# Fitting a nanobody to the helices of a hemerythrin-like protein

The surface this nanobody covers is mostly helical, with aromatic and small hydrophobic side chains lying among charged and polar ones. It belongs to a hemerythrin-like domain-containing protein from an unclassified Streptomyces. All structures and binding effects here are model predictions, so experiments might show something different.

Target sequence: MGVRVTGCESHSDREVHPMTPTQDVVEMILEDHRTMEDLLRLMRSTEADRQGALHDFAHLMIAHGEAGRASVHPVLVSFEDAGTVEHVEAAHREAVKVLFALLHVERIGSAEWDWRLQQLASATARHTDAEERTLVNRVRESLSRRCREELGAGFARTEAELLTARCGSVANVHRMVHDAAPV

Starting nanobody: DVQLVESGGGLVQPGGSLRLSCAYSGSTDDILSIDWYRQAPGKERELVAGISVLSPDYADSTNYADSVKGRFTISRDSAKNTVYLQMNSLKPEDTAVYYCNAFTVNSRGVLNYWGQGTQVTVSS

Numbering is sequential along each chain, with no antibody scheme. At the start, the binder's CDR1 loop places S33 and D35 against target W115 and R116. CDR2 reaches target E94, V98 and R126, while CDR3 covers target F100, A101 and H104. Each mutant is made from, and compared with, the best design so far, called the template. All edits are in the binder.

## CDR2 and the surface around target V98 and R126

Is Y to F at position 58 likely to hurt the interaction with the target?

Result: Yes, it is predicted to hurt. Binder Y58 rests against target R126. Lacking the hydroxyl, F58 keeps that contact and also reaches target H87, A90, A91 and E94, but binder S61 loses its hydrogen bond to target Q118. Touching more residues need not make a better interface.

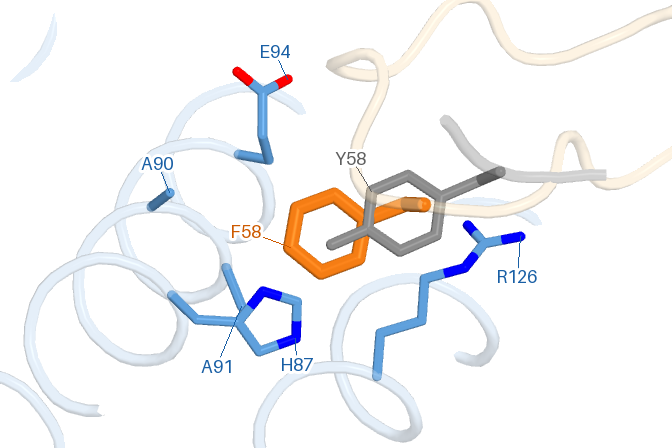
Y to F at position 58, with the old side chain gray, the new one orange, and target H87, A90, A91, E94 and R126 blue. Here and below, any dashes link polar atoms that lie close in one sampled model; some don't hold up in repeat predictions, and the text doesn't count them.

Should we expect L to T at position 32, Y to S at position 58 and V to I at position 105 to boost binding?

Result: No, expect a steep decline. Binder I105 meets target F100 as valine does, but T32 gives up leucine's light contacts around target K97 and V98, and S58 only grazes target R126. The shorter side chains may cover too little, though no edit is tested alone.

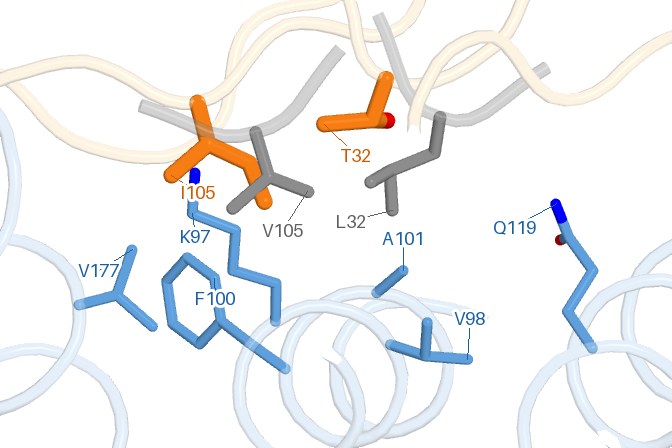
V to I at position 105 and L to T at position 32, with target K97, V98 and F100.

Could S to L at position 52, Y to H at position 58 and N to D at position 112 weaken the interaction?

Result: Unlikely; they are predicted to strengthen it, and this mutant becomes the template. Where serine only brushes the surface, binder L52 settles against target V98 and Q119, plausibly filling a gap. Binder H58 keeps target R126 and adds H87, while binder D112, like the asparagine it replaces, has no stable partner. The credit belongs to the combination.

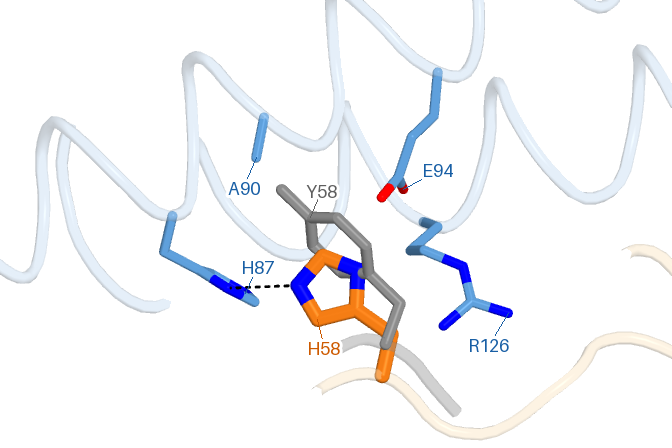
Y to H at position 58, with the old binder laid onto the new pose beside target H87 and R126.

Do L to F at position 52 and P to G at position 56 make this a weaker binder?

Result: Yes, weaker in the model. Binder F52 stays on target V98 but trades Q119 for K97, and binder H58 leaves target H87. Position 56 makes no lasting contact either way, although glycine could loosen the loop.

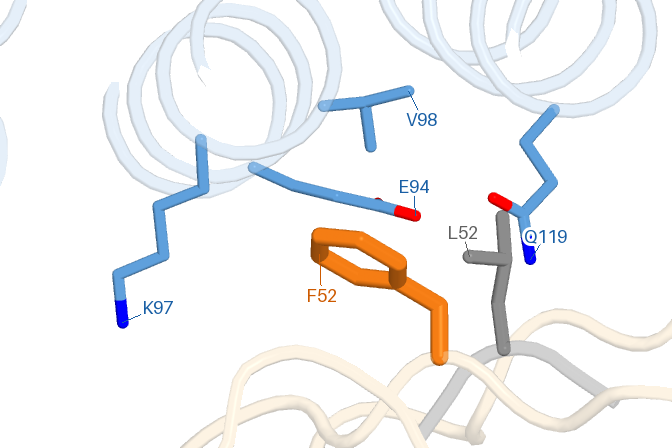
L to F at position 52, with target K97, V98 and Q119.

## CDR1 and CDR3 around target K97 and A101

Are L to Y at position 32, L to K at position 54 and F to Y at position 103 likely to hurt the interaction?

Result: Yes, the predicted harm is large. Binder Y32 leaves target K97 and hydrogen-bonds to R126, while binder K54 loses most of leucine's contact with target E94 despite their opposite charges. Binder Y103 still meets target A101 and R116, but the whole nanobody shifts, parting its V105 from target F100 and its V110 from target H104.

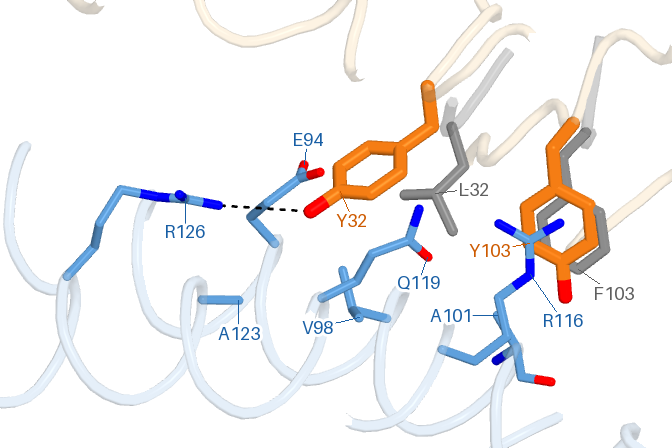
L to Y at position 32 and F to Y at position 103, with target V98, A101, R116 and R126.

Should we expect a boost from L to W at position 32 with F to Y at position 103?

Result: No, expect a large drop. Binder W32 turns from target V98 toward F100 and V177, and binder S33 switches its hydrogen bond from target Q119 to R116. Binder Y103 keeps phenylalanine's partners, so a bulky ring at position 32 is the likelier problem.

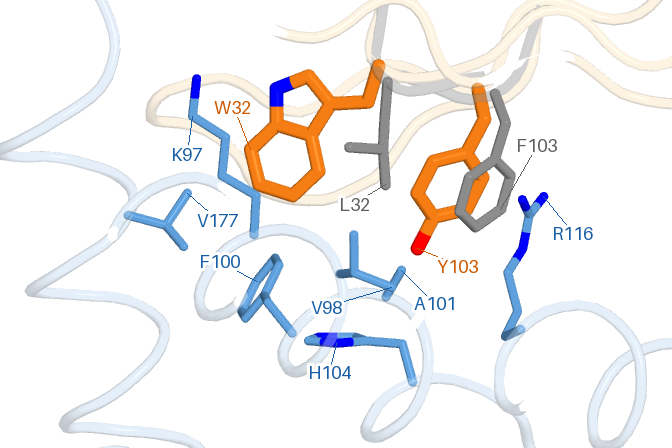
L to W at position 32 and F to Y at position 103, with target K97, F100, R116 and V177.

## CDR2 and the helix from target W115 to R126

Could H to R at position 58 weaken the interaction?

Result: Unlikely; predicted binding stays similar, and the template keeps histidine. Binder H58 lies against target H87 and R126. Arginine hydrogen-bonds to the first but brings its positive charge near the second, effects that may cancel.

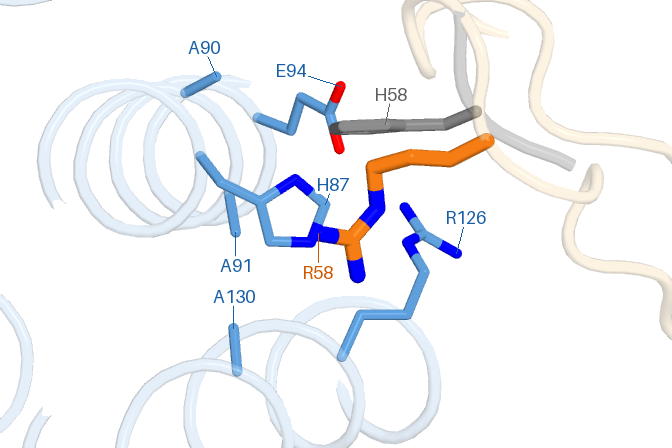
H to R at position 58, with target H87, E94 and R126.

Do G to T at position 50, F to L at position 103 and R to Q at position 108 make this a weaker binder?

Result: Yes, it is predicted to be far weaker. In the template, G50 skims target W115, F103 leans on target A101 and R116, and R108 just reaches target H174. The mutant cannot be placed reliably on the target, so contacts cannot tell us which edit is responsible.

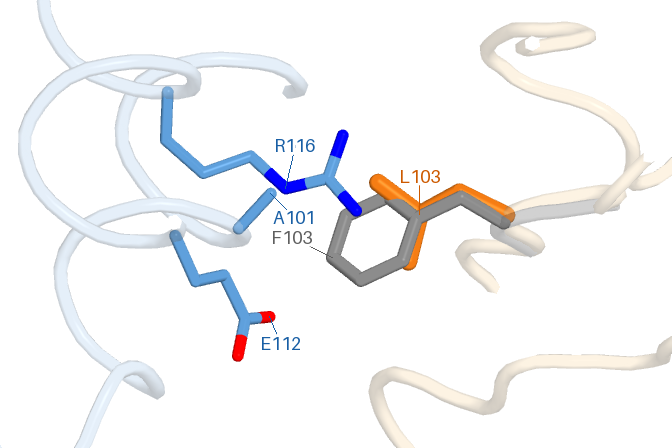
F to L at position 103, with target A101, E112 and R116.

Are L to T at position 52 and V to L at position 53 likely to hurt the interaction?

Result: Yes, modelled binding suffers. Binder T52 loses target V98 and scarcely reaches Q119, while position 53 has no steady partner before or after. Threonine is probably too short to stand in for leucine.

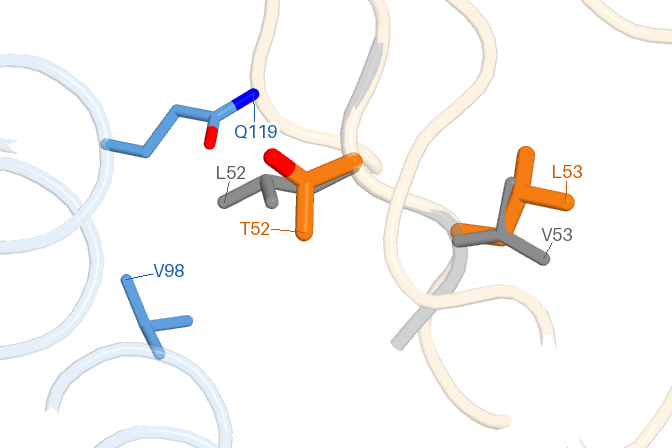
L to T at position 52 and V to L at position 53, with target V98 and Q119.

## The middle of the site, around target V98, W115 and R116

Should we expect L to I at position 32 and F to Y at position 103 to boost binding?

Result: Yes, a boost is predicted, and both edits enter the template. Binder I32 keeps target K97 but releases V98, and binder Y103 adds a hydrogen bond to the backbone of target A101. Binder S33 and D35 gain hydrogen bonds to target R116 and Q119, respectively. The earlier losses involving Y103 therefore probably stem from its companion edits.

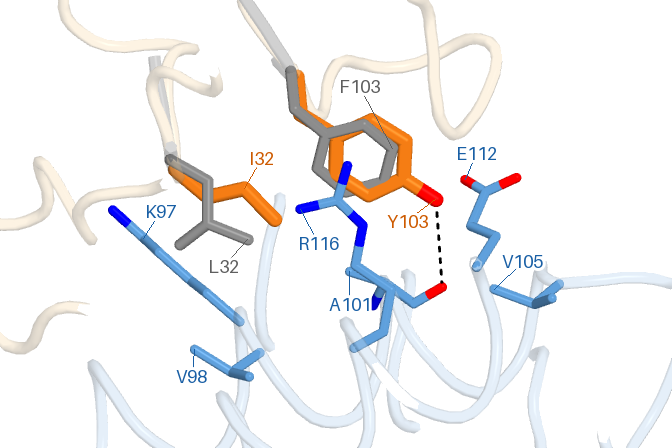
F to Y at position 103 and L to I at position 32, with target K97, A101 and R116.

Could G to A at position 50 and G to Y at position 109 weaken the interaction?

Result: Yes, the model has it weakening greatly. Binder A50 presses on target W115, which glycine only skims, and binder D35 loses its hydrogen bonds to target W115 and Q119. Even a methyl group may crowd this spot. Binder Y109 also forfeits glycine's faint contact with target F100 and H174, so either edit could be responsible.

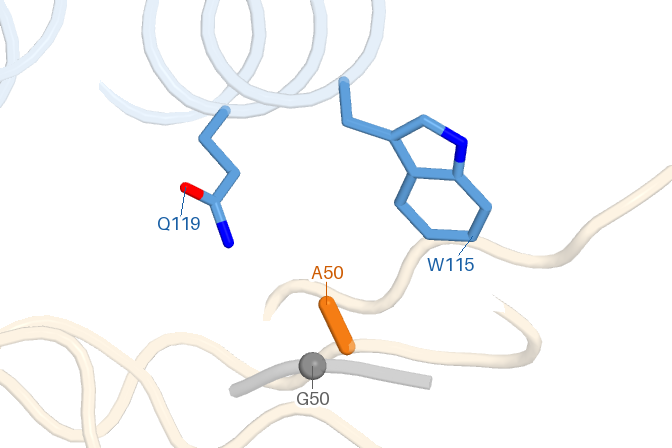
G to A at position 50, with target W115 and Q119.

Does I to L at position 32 make this a weaker binder?

Result: No, predicted binding is essentially unchanged, and isoleucine stays. Leucine keeps target K97 and regains V98, while binder S33 loses its hydrogen bond to target R116. Since either isomer serves, tyrosine at position 103 probably accounts for the previous gain.

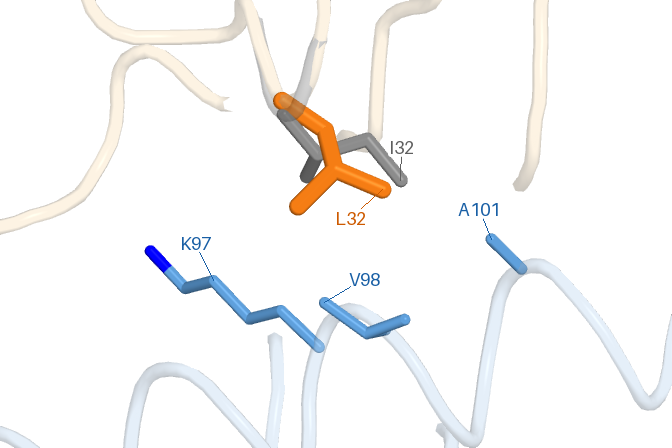
I to L at position 32, with target K97, V98 and A101.

Are L to F at position 52 and H to Y at position 58 likely to hurt the interaction?

Result: Yes, they are predicted to hurt it badly. Binder F52 adds target A123 to leucine's contacts, but binder Y58 lacks the hydrogen bond that histidine now makes to target R126. Binder D35 also loses its bond to target Q119. Both mutants carrying F52 decline, hinting that the ring fits poorly.

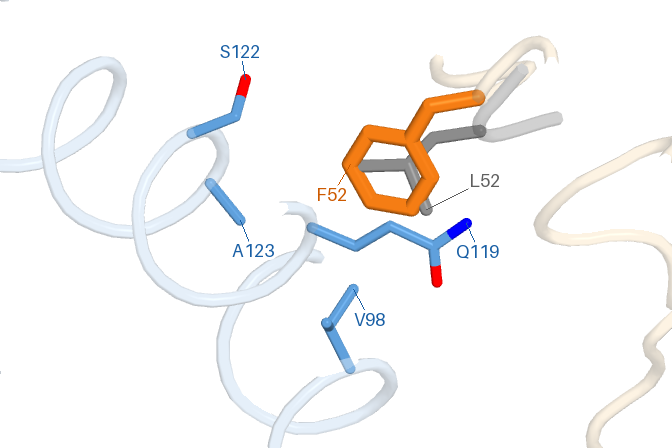
L to F at position 52, with target V98, Q119 and A123.

Should we expect Y to L at position 103 to boost binding?

Result: Yes, computed binding improves, and leucine joins the template. It gives up tyrosine's contact and hydrogen bond with target A101 but stays against R116. Binder V110 now reaches target A101, and binder V105 reaches target K97, so the smaller side chain may let CDR3 settle closer. The earlier collapse involving L103 thus probably reflects its accompanying edits or its different template.

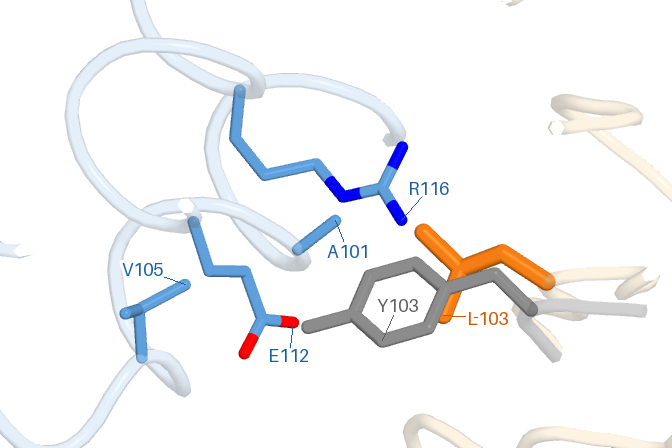
Y to L at position 103, with target A101, E112 and R116.

## The edges near target H178 and E94

Could I to E at position 32 and G to D at position 109 weaken the interaction?

Result: Yes, a large loss is predicted. Binder E32 moves from target K97 to V98 without forming a salt bridge, and binder D109 finds no stable partner. Binder D112 also ends up near the like charge of target E112. Unpaired acids beside a partly hydrophobic surface may be costly.

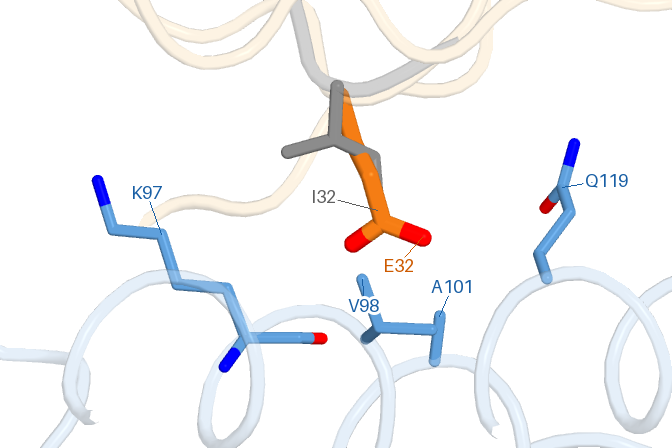
I to E at position 32, with target K97, V98 and Q119.

Does S to R at position 107 make this a weaker binder?

Result: No, modelled binding is about the same, and serine stays. Both side chains lie against target H178. Arginine gains a hydrogen bond there but loses the backbone hydrogen bond with target H174, apparently an even trade.

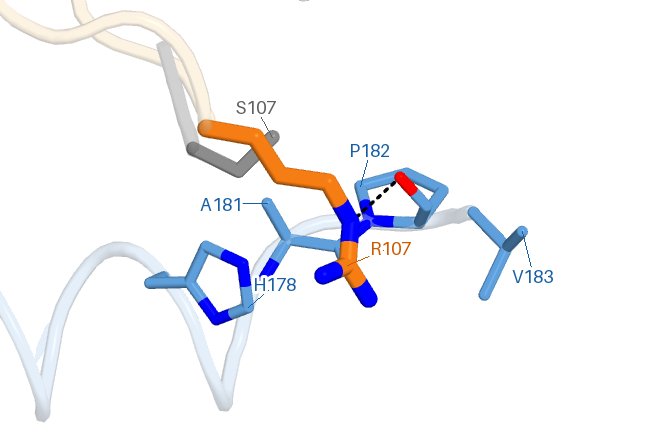
S to R at position 107, with target H178, A181, P182 and V183.

Are G to M at position 50, S to H at position 107 and G to W at position 109 likely to hurt the interaction?

Result: Yes, severe harm is predicted. No trustworthy arrangement of the complex emerges, so the new contacts are unknown. The template's glycines sit beside target W115, F100 and H174, where large side chains may not fit or may distort the loops.

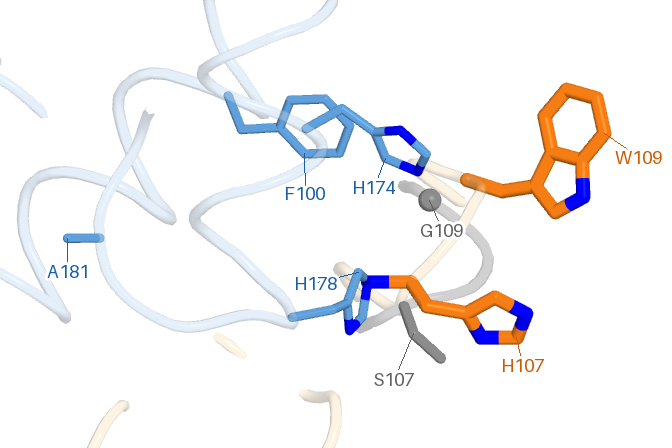
S to H at position 107 and G to W at position 109, with target F100, H174 and H178.

Should we expect L to F at position 54 and H to Y at position 58 to boost binding?

Result: No, expect little change; the template stands. Binder F54 meets target E94 as leucine does, while binder Y58 exchanges target R126 for H87. Tyrosine's being tolerated here casts further suspicion on F52 in their earlier pairing.

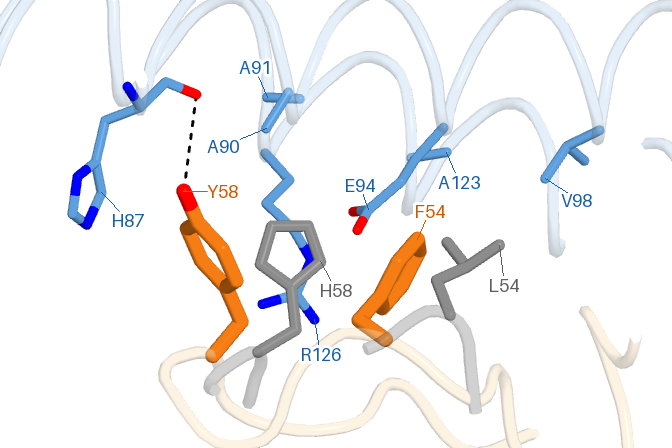
H to Y at position 58 and L to F at position 54, with target H87, E94 and R126.

## The whole interface

The best design carries L to I at position 32, S to L at position 52, Y to H at position 58, F to L at position 103 and N to D at position 112. It is predicted to bind far better than the starting nanobody, with a confidently modelled interface.

Final nanobody: DVQLVESGGGLVQPGGSLRLSCAYSGSTDDIISIDWYRQAPGKERELVAGILVLSPDHADSTNYADSVKGRFTISRDSAKNTVYLQMNSLKPEDTAVYYCNALTVNSRGVLDYWGQGTQVTVSS

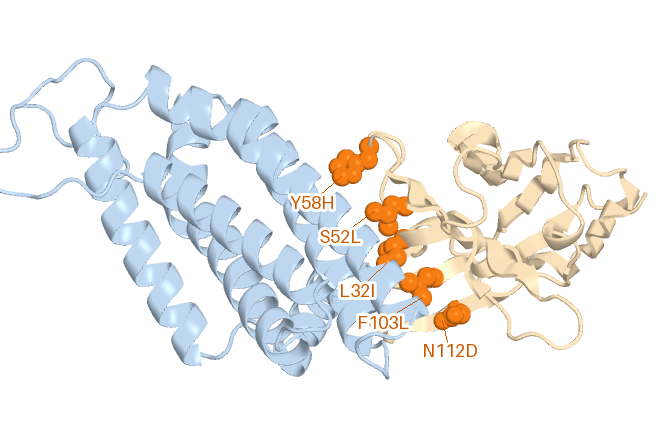
The final complex, with the target pale blue, the binder pale orange and the side chains that differ from the start as orange spheres.

The predictions favor a polar center flanked by medium-sized hydrophobic side chains. Binder D35 hydrogen-bonds to target W115 and forms a salt bridge with R116, binder S33 bonds to target Q119, and binder framework residues L47 and N63 rest on target W115. None of these positions is varied, so their importance is inferred from contacts.

Around them, the favored choices are isoleucine or leucine at position 32 against target K97, leucine at 52 against target Q119, and leucine at 103 against target R116, with binder V105 and V110 covering target F100. Position 58, near target R126, appears to suit a sizeable side chain with a polar group, such as histidine, arginine or tyrosine. Position 54 tolerates phenylalanine, and 107 tolerates arginine.

The predictions disfavor phenylalanine at 58. On the less direct evidence of combined edits, they also argue against large rings, threonine or glutamate at 32, against phenylalanine or threonine at 52, and against replacing the glycines at 50 and 109.